# Binder design notes: an antibody Fv against an ASCH domain-containing protein

The target is an ASCH domain-containing protein from Alphaproteobacteria; the sequence may be one domain of it.

Target sequence: MYFAYRGDARRDIRSLTTFEAILAGERTSTTRYPDWPGYGRWERLQPGEHVRFFEDRHMTGRFVDVVVDSIEPINLATCPAERLEAWSKAEGWSPAYGRRSGRQHGPGLQIRYRPV

Starting antibody Fv, heavy chain (HC) and light chain (LC), each numbered sequentially: VH: EVQLVESGPALVKPTQTLTLTCSFSGFSLSTDPVEVSWIRQPPGKALEWLALIPTYSSNGYITYSSSLKTRLTISKDTSKSQVVLTMTNMDPVDTATYYCAREEVSDEIPIPALDLWGRGTLVTVSS VL: QPVLTQPPSASGTPGQRVTISCSGSSSNIGEYGVSWYQQVPGTAPKLLIYGNSRRPSGVPDRFSGSKSATSASLAISGLQSEDEADYYCAALDDSGSLSWVFGGGTKLTVL

Backbone model:
Amino acid sequence: MYFAYRGDARRDIRSLTTFEAILAGERTSTTRYPDWPGYGRWERLQPGEHVRFFEDRHMTGRFVDVVVDSIEPINLATCPAERLEAWSKAEGWSPAYGRRSGRQHGPGLQIRYRPV
Amino acid sequence: EVQLVESGPALVKPTQTLTLTCSFSGFSLSTDPVEVSWIRQPPGKALEWLALIPTYSSNGYITYSSSLKTRLTISKDTSKSQVVLTMTNMDPVDTATYYCAREEVSDEIPIPALDLWGRGTLVTVSS
Amino acid sequence: QPVLTQPPSASGTPGQRVTISCSGSSSNIGEYGVSWYQQVPGTAPKLLIYGNSRRPSGVPDRFSGSKSATSASLAISGLQSEDEADYYCAALDDSGSLSWVFGGGTKLTVL
Repeated sequence: MYFAYRGDARRDIRSLTTFEAILAGERTSTTRYPDWPGYGRWERLQPGEHVRFFEDRHMTGRFVDVVVDSIEPINLATCPAERLEAWSKAEGWSPAYGRRSGRQHGPGLQIRYRPV
Repeated sequence: EVQLVESGPALVKPTQTLTLTCSFSGFSLSTDPVEVSWIRQPPGKALEWLALIPTYSSNGYITYSSSLKTRLTISKDTSKSQVVLTMTNMDPVDTATYYCAREEVSDEIPIPALDLWGRGTLVTVSS
Repeated sequence: QPVLTQPPSASGTPGQRVTISCSGSSSNIGEYGVSWYQQVPGTAPKLLIYGNSRRPSGVPDRFSGSKSATSASLAISGLQSEDEADYYCAALDDSGSLSWVFGGGTKLTVL
């Protein structure tokens, strides 16, 4: 599994790349959707499982080991504002981006984790 | 506007090394999360992928076509907004139009596509 | 041989619906999905469909795509003379190092 995003002020509120934010413990969850490549790997994760996150999709270079805390359904288009704000803090995306993403992708899966 | 332009020799003799350059404008090779591929197409034939290079990381993994990997080298020069392909020991069967193409790589919308292509450059290998 | 299999040709008359198939495997289309490229003779390929069924801005909605397990299909409804082109499917493949693979292309003739 990998995280190569560099940031986009139009979509996120963090000052670090996605990988840097995970490494620093600032990003604590990731949302995935059924129509995305690799969804089955995320869907099969279980709480307590150890996972290695790479900085690039070729699975080379830097990595961070994490432990999965939870896997929970989420609908960013329709979830309560309180849940959206918590998601926004956990993932580093704006609440507005979250609503747009939910309208585009529908229901998804939120995977919470922490570095080991 | 965002553009890719291939450049290099139109004619190469057998056994020579081909050097092709892909020049970019409208985005940054050092900060934007892109990967660049080279693809070739012999006249009247199908597209064949050759190599890719991630531009967003100094440690990004380079990948080559397994059948051609001993002949290919891909590199980047971020200060010049360029990606360079070299192919050694050219042969008449390597006559093709050579394209560079961009993929935006995103861990937040990880849907792969070659969304921008150069116009291509024809390389003829003949004595 | 191309890693992804397409019919070498397809044809239709203006206004018809035509489909072009693309057969792959679990290491490519099954895992990573498919994208489709239109190539008008003498020009560079252009992205037509990505993520199996998504259209980039500027692509008419008469182009649609779908995926079933390890196979994909491109459909063109309301066929027009300017749709005469070569069509390629492509996907990432992880059977070795992560790389792009292409179909052999389908030449679409508008009769």

All structures and binding outcomes below are computed by a structural model, so they are likely but unverified predictions, not measurements.

## HC Tyr61→Asn / HC Ile109→Pro / LC Arg54→His

When HC Tyr61→Asn / HC Ile109→Pro / LC Arg54→His is introduced into the starting design, predicted binding to the target is improved, and this candidate becomes the baseline. In CDR-H2, HC Asn61 still packs against target His58 and Thr60, as Tyr61 did, and adds a hydrogen bond to Thr60. In CDR-H3, HC Ile109 has only slight contact with target Trp36, whereas Pro109 packs against it. In CDR-L2, LC Arg54 gives up a salt bridge with target Asp35 and a hydrogen bond to His105; His54 keeps only a slight contact with Asp35. One plausible reason for the gain is that a rigid, nonpolar proline suits the aromatic face of Trp36, but the three mutations arrive together, so none can be credited alone.

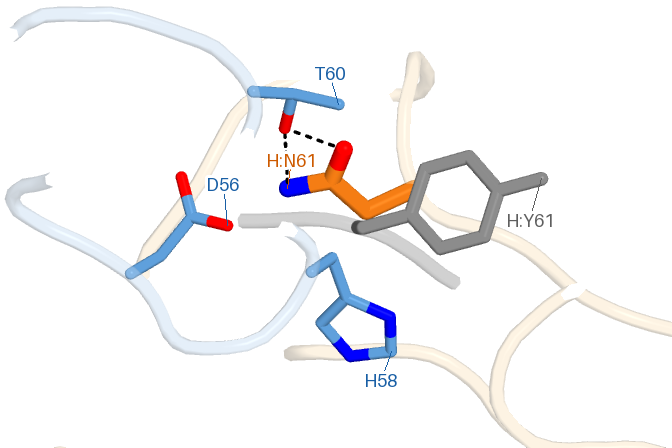
Close-up of HC Tyr61→Asn, old side chain gray, new one orange, and target Asp56, His58 and Thr60 blue. These views use one predicted model apiece and draw its polar contacts as dashes; some don't hold up in repeat predictions, and the text doesn't count them.

## LC Tyr32→Trp / LC Asn52→Ser

With LC Tyr32→Trp / LC Asn52→Ser, the binder may well bind the target more avidly, and the pair is carried forward into the baseline. In CDR-L1, LC Tyr32 only grazes target Pro37 and Arg41, while Trp32 packs against target Tyr2 and Arg57. In CDR-L2, LC Asn52 has slight contact with Asp35 and Pro37, and Ser52 has no steady contact at all. The larger aromatic surface of tryptophan probably helps, though this candidate does not separate the two mutations.

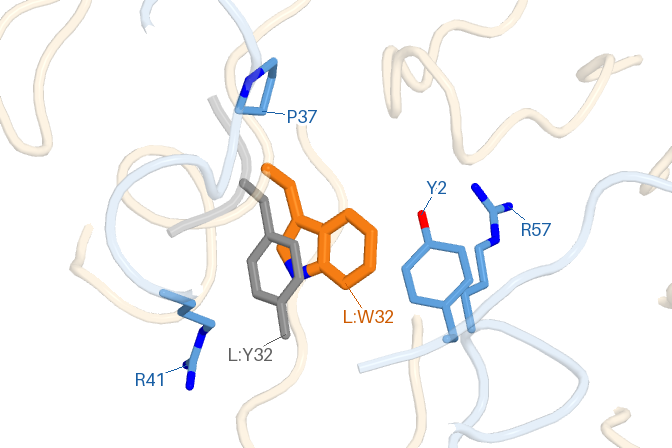
Close-up of LC Tyr32→Trp with target Tyr2, Pro37, Arg41 and Arg57.

## LC Trp32→Tyr

Taken alone, the LC Trp32→Tyr variant may well bind the target less tightly than the baseline, which therefore stays as it was. This mutation reverses one half of the previous pair and leaves LC Ser52 in place, so it isolates position 32. Trp32 packs against target Tyr2 and Arg57; Tyr32 loses both and keeps only a slight contact with Pro37. The likely reason is that tyrosine, the smaller aromatic, covers less of this surface.

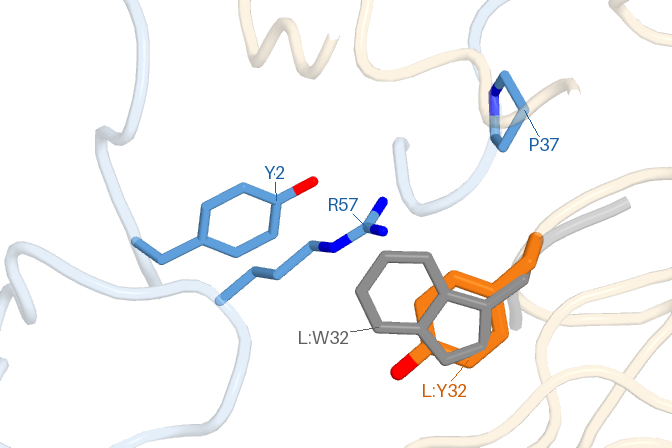
Close-up of LC Trp32→Tyr with target Tyr2, Pro37 and Arg57.

## HC Asp107→Arg / LC Gly33→Ala / LC Leu92→Gly

When HC Asp107→Arg / LC Gly33→Ala / LC Leu92→Gly is introduced into the baseline, predicted binding to the target is much weakened, and the candidate is dropped. In the baseline, HC Asp107 in CDR-H3 packs against target Tyr2 and Phe3, its side chain hydrogen-bonds to the backbone of Ala4, and its own backbone hydrogen-bonds to Arg32. LC Gly33 (CDR-L1) and LC Leu92 (CDR-L3) make only slight contacts, with Pro37 and Arg57 respectively. The model gives no reliable placement for the variant, so its new contacts cannot be read. Putting a positive charge near target Arg32 is a plausible cause, but the three mutations are not separated.

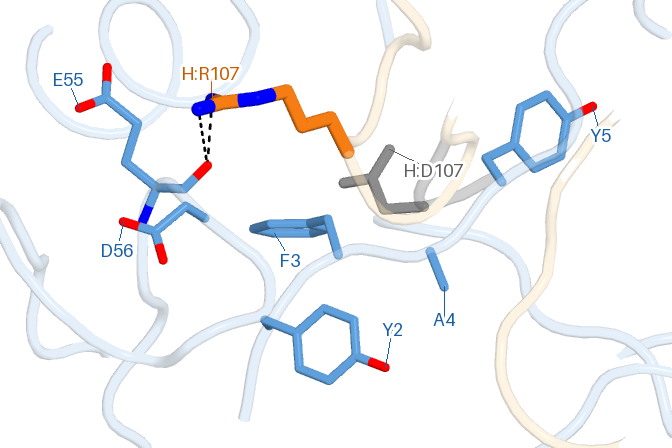
Close-up of HC Asp107→Arg with target Tyr2, Phe3, Ala4, Tyr5, Glu55 and Asp56.

## HC Thr31→Val / LC Gly33→Tyr

With HC Thr31→Val / LC Gly33→Tyr, the binder may well bind the target less avidly, and the baseline is kept. In CDR-H1, position 31 grazes target Arg6 with either residue. In CDR-L1, LC Gly33 barely meets Pro37, whereas Tyr33 packs against it and hydrogen-bonds to the backbone of Asp35. LC Asp94 also gains a salt bridge with target Arg41. Against these gains, LC Trp32 no longer packs on Tyr2 and HC Glu108 no longer packs on Trp93. Perhaps the bulky tyrosine disturbs its neighbors, but the contacts alone do not settle the matter.

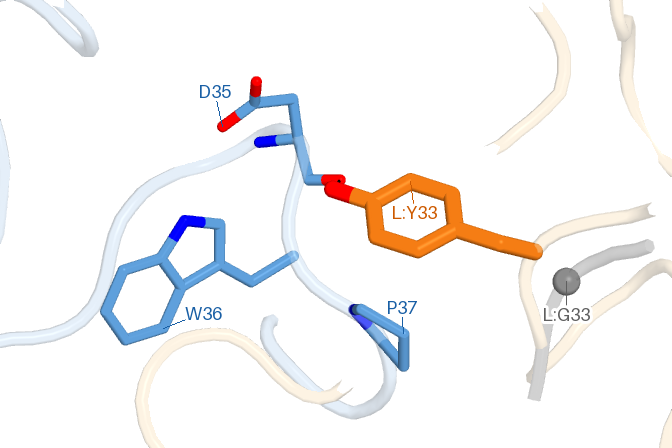
Close-up of LC Gly33→Tyr with target Asp35, Trp36 and Pro37.

## HC Tyr56→Leu / HC Pro109→Ala / LC Gly33→Ser

Introducing HC Tyr56→Leu / HC Pro109→Ala / LC Gly33→Ser together may well leave the binder holding the target less tightly than the baseline, which again stands. In CDR-H2, HC Tyr56 has slight contacts with target Arg6, Asp56 and His58; Leu56 packs on Tyr5 instead. HC Ala109 still packs on Trp36, and LC Ser33 stays as marginal against Pro37 as glycine was. Nearby, HC Asp107 trades its packing on Tyr2 for packing on Tyr5 and a hydrogen bond to Thr18, HC Val105 packs on Ala4, and HC Glu108 loses its packing on Trp36. With contacts both won and lost, the predicted drop has no clear explanation here.

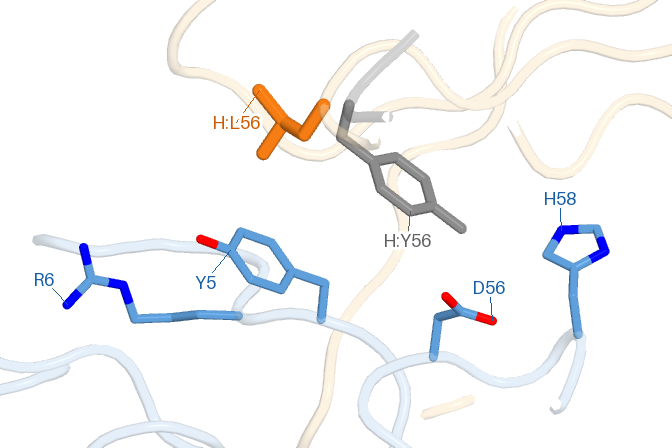
Close-up of HC Tyr56→Leu with target Tyr5, Arg6, Asp56 and His58.

## HC Pro109→Gly / HC Pro112→Tyr

When HC Pro109→Gly / HC Pro112→Tyr is introduced into the baseline, predicted binding to the target is greatly weakened, so neither mutation is kept. Both sit in CDR-H3. HC Gly109 keeps only a slight contact with target Trp36, where Pro109 packs. HC Pro112 merely grazes Arg57, while Tyr112 packs on Pro37 and hydrogen-bonds to Arg41. The light chain also picks up contacts with Arg41, Pro37 and Asp35, but LC Trp32 leaves Tyr2. A likely contributor is that glycine, with no side chain, offers Trp36 little to pack on. The new tyrosine contacts evidently do not make up the difference in the model.

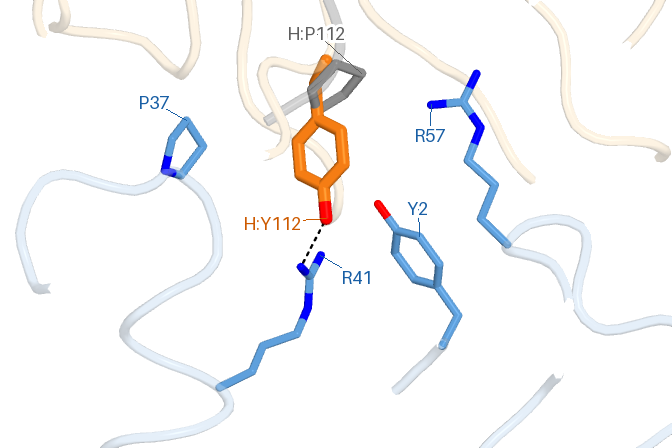
Close-up of HC Pro112→Tyr, the old binder laid onto the new pose, with target Tyr2, Pro37, Arg41 and Arg57.

## HC Pro112→Gln

Taken alone, the HC Pro112→Gln variant may well bind the target more tightly than the baseline, and it becomes the new baseline. The direct contacts change little: HC Pro112 grazes target Arg57, and Gln112 grazes Tyr2, Pro37 and Arg57. Next door in CDR-H3, HC Asp107 gains a hydrogen bond to Tyr2 and gives up its packing on Phe3, which HC Glu108 takes over. The benefit may come through this rearrangement of the loop, since the contacts of Gln112 itself are too slight to explain it.

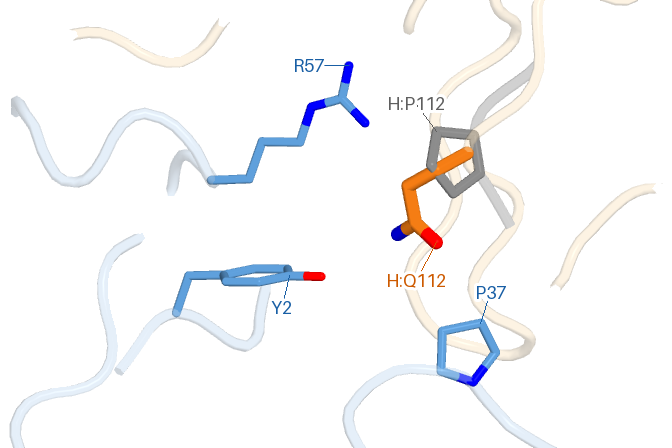
Close-up of HC Pro112→Gln with target Tyr2, Pro37 and Arg57.

## HC Asp107→Ile

With HC Asp107→Ile, the binder may well bind the target far less avidly, and the baseline is unchanged. HC Asp107 now forms a salt bridge with target Arg32, a backbone hydrogen bond to that same residue, and both packing and a hydrogen bond with Tyr2. Ile107 makes no steady contact. HC Val105 also loses Arg57 and HC Glu108 loses Phe3, while HC Gln112 gains packing on Pro37. Isoleucine carries no charge, so it cannot replace the salt bridge, which probably accounts for much of the predicted loss.

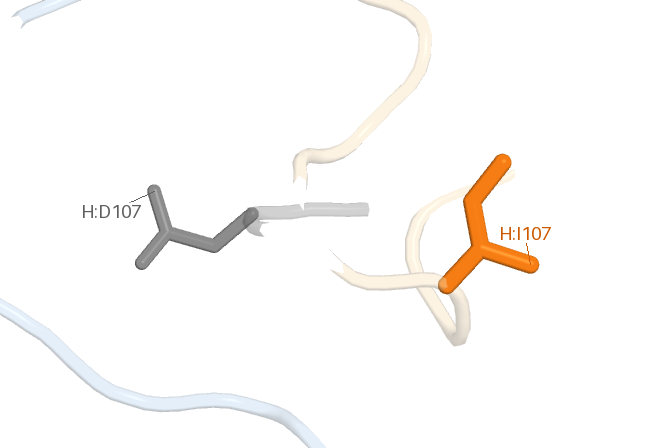
Close-up of HC Asp107→Ile, the old binder laid onto the new pose, with no target residue close enough to be drawn.

## HC Asn61→Arg / HC Glu108→Asp

When HC Asn61→Arg / HC Glu108→Asp is introduced into the baseline, predicted binding to the target is severely weakened, and the pair is rejected. In CDR-H2, HC Asn61 hydrogen-bonds to target Asp56 and Thr60 and packs on His58 and Thr60; Arg61 keeps only the packing on His58. In CDR-H3, HC Glu108 forms salt bridges with Arg27 and Arg32, hydrogen-bonds to Thr30, and packs on Phe3, Trp36 and Trp93. Asp108 keeps Arg27 and both tryptophans and adds a hydrogen bond to Trp93, but loses Arg32, Thr30 and Phe3. Either residue sits close to the like-charged Glu91. Aspartate's shorter side chain may explain the contacts lost at 108, though the share owed to each mutation is unknown.

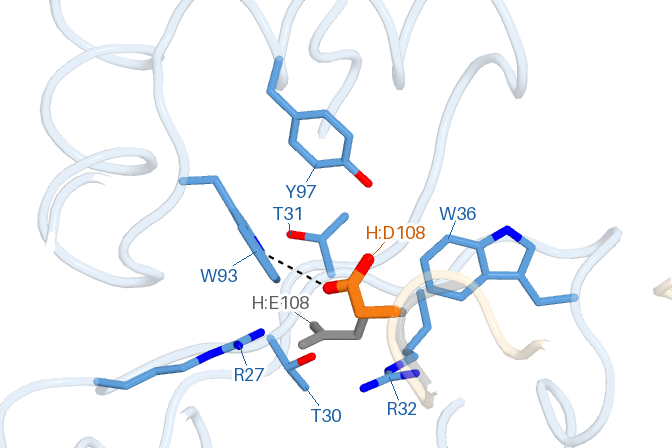
Close-up of HC Glu108→Asp with target Arg27, Thr30, Thr31, Arg32, Trp36, Trp93 and Tyr97.

## HC Tyr56→Val / HC Asp107→Ile / LC Gly51→Lys

The combination HC Tyr56→Val / HC Asp107→Ile / LC Gly51→Lys may well bind the target far less tightly than the baseline, which remains in place. HC Tyr56 packs on target Arg6, and Val56 has no steady contact. HC Ile107 only brushes Ala4, Tyr5 and Arg11, in place of the bonds that Asp107 makes with Tyr2 and Arg32. In CDR-L2, LC Gly51 grazes Asp35 and Pro37, while Lys51 finds no steady partner. Asp107→Ile has already been predicted to be very damaging by itself, so the missing negative charge is probably a large part of the result; the other two mutations cannot be judged from this candidate.

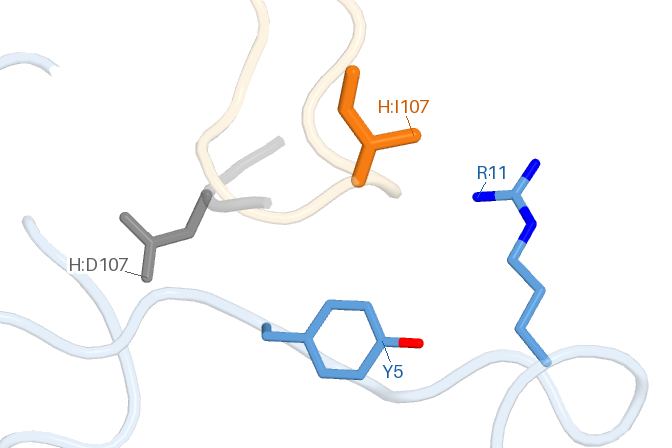
Close-up of HC Asp107→Ile, the old binder laid onto the new pose, with target Tyr5 and Arg11.

## HC Asp107→Gly / LC Leu92→Pro

With HC Asp107→Gly / LC Leu92→Pro, the binder may well bind the target far less avidly, and the baseline holds. The variant's placement is too uncertain to read new contacts from. What is at stake is clear from the baseline: HC Asp107 engages target Tyr2 and Arg32, while LC Leu92 only grazes Arg57. Glycine has no side chain with which to form the salt bridge to Arg32, a plausible reason for the drop, although the proline may contribute too.

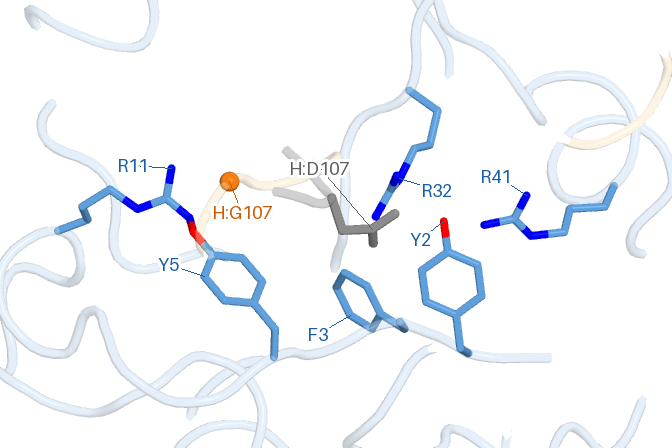
Close-up of HC Asp107→Gly, the variant laid onto the earlier design's pose, with target Tyr2, Phe3, Tyr5, Arg11, Arg32 and Arg41.

## HC Pro109→Asn

When HC Pro109→Asn is introduced into the baseline, predicted binding to the target is strongly weakened, and proline stays. This candidate tests position 109 by itself. HC Pro109 packs on target Trp36; Asn109 scarcely reaches it. HC Asp107 also shifts from Tyr2 to Phe3, losing its hydrogen bond, and HC Glu108 loses Phe3. The probable reason is that a polar asparagine is a poorer match than proline for the largely nonpolar Trp36.

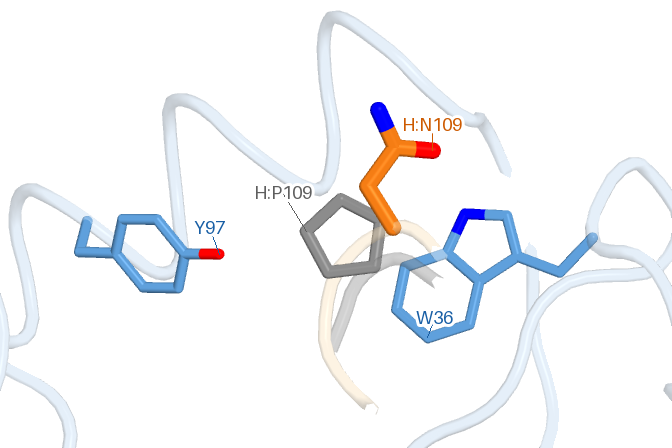
Close-up of HC Pro109→Asn with target Trp36 and Tyr97.

## HC Asp107→Tyr

Taken alone, the HC Asp107→Tyr variant may well bind the target far less tightly than the baseline, so it is not adopted. HC Tyr107 packs on target Arg11 but makes none of the contacts that Asp107 has with Tyr2 and Arg32. HC Pro110 gains Ala4 and HC Gln112 gains Pro37, while HC Val105 loses Arg57 and HC Glu108 loses Phe3. Aromatic bulk probably cannot stand in for a negative charge beside Arg32.

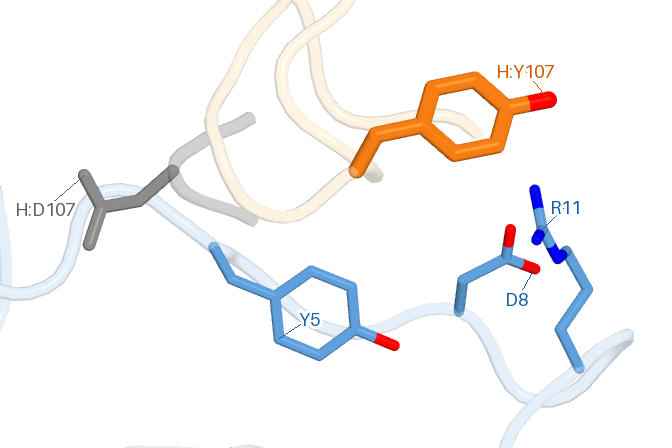
Close-up of HC Asp107→Tyr, the old binder laid onto the new pose, with target Tyr5, Asp8 and Arg11.

## HC Glu35→Leu / HC Asn59→Lys / HC Asp107→Ser

With HC Glu35→Leu / HC Asn59→Lys / HC Asp107→Ser, the binder may well bind the target far less avidly, and the baseline survives. In CDR-H1, HC Glu35 forms a salt bridge with target Arg57 and both hydrogen-bonds to and packs on His58. HC Asn59 in CDR-H2 has no steady contact, and HC Asp107 holds Tyr2 and Arg32. The variant cannot be placed reliably, so its own contacts remain unknown. Two acidic residues that pair with target arginines become neutral, a likely cause, but the mutations are not separated.

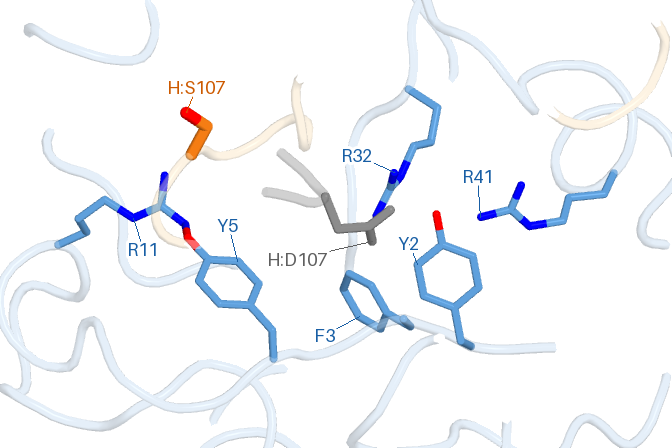
Close-up of HC Asp107→Ser, the variant laid onto the earlier design's pose, with target Tyr2, Phe3, Tyr5, Arg11, Arg32 and Arg41.

## HC Pro109→Asp / LC Glu31→Asn / LC Leu92→Phe

When HC Pro109→Asp / LC Glu31→Asn / LC Leu92→Phe is introduced into the baseline, predicted binding to the target is drastically weakened, and the baseline does not move. There, HC Pro109 packs on target Trp36, LC Glu31 in CDR-L1 pairs with Arg41 and meets Gly38 backbone to backbone, and LC Leu92 only grazes Arg57. Once more the variant has no dependable placement. Neutral asparagine cannot form the salt bridge to Arg41, which may matter, but no single mutation can be blamed.

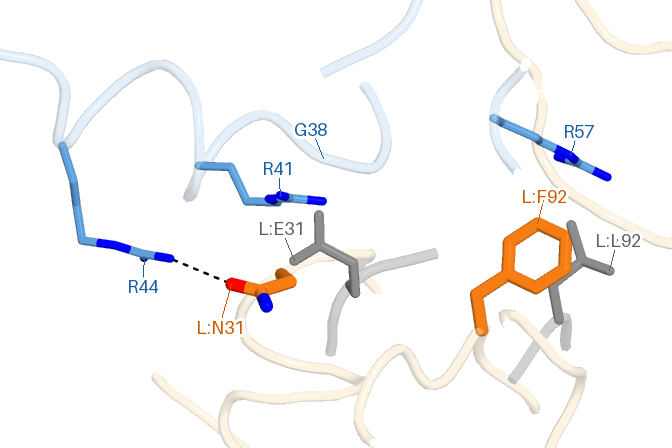
Close-up of LC Glu31→Asn and LC Leu92→Phe with target Gly38, Arg41, Arg44 and Arg57.

## The final design

The best design is the HC Pro112→Gln candidate, which also carries HC Asn61, HC Pro109, LC His54, LC Trp32 and LC Ser52. It is predicted to bind far more tightly than the starting design.

Final sequence: VH: EVQLVESGPALVKPTQTLTLTCSFSGFSLSTDPVEVSWIRQPPGKALEWLALIPTYSSNGNITYSSSLKTRLTISKDTSKSQVVLTMTNMDPVDTATYYCAREEVSDEPPIQALDLWGRGTLVTVSS VL: QPVLTQPPSASGTPGQRVTISCSGSSSNIGEWGVSWYQQVPGTAPKLLIYGSSHRPSGVPDRFSGSKSATSASLAISGLQSEDEADYYCAALDDSGSLSWVFGGGTKLTVL

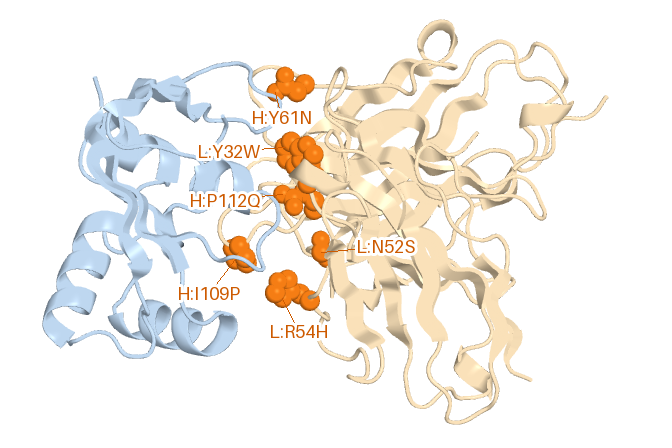
The whole final complex, target pale blue and binder pale orange, with the side chains that differ from the start as orange spheres.

## What this target wants from a binder

The predictions favor acidic side chains facing the target's arginines. HC Asp107 is the best-tested case: isoleucine and tyrosine are each predicted to be very damaging alone, and arginine, glycine and serine fare as badly in combinations. HC Glu108, with Arg27 and Arg32, appears to need glutamate's length, though its shortening was tried only alongside another mutation. HC Glu35 and HC Glu103 pair with Arg57, and LC Glu31 with Arg41; keeping them is sensible, but Glu103 is untested and the other two were changed only in groups.

Target Trp36 favors a compact, nonpolar partner. Proline at HC 109 outperforms asparagine in a direct test, and glycine, alanine and aspartate appear only in weaker combinations. Target Tyr2 and its surroundings favor a large aromatic at LC 32, where tryptophan beats tyrosine.

At HC 61, asparagine's hydrogen bonds to Asp56 and Thr60 look useful, and arginine is a doubtful replacement. At HC 112, glutamine is favored over proline, for reasons the contacts leave open. LC Gly33 and LC Leu92 touch the target only lightly, yet every combination that changes them is predicted to be weaker, so caution is wise there. Above all, the predictions advise against removing the negative charge at HC 107, and against counting new contacts as proof of better binding.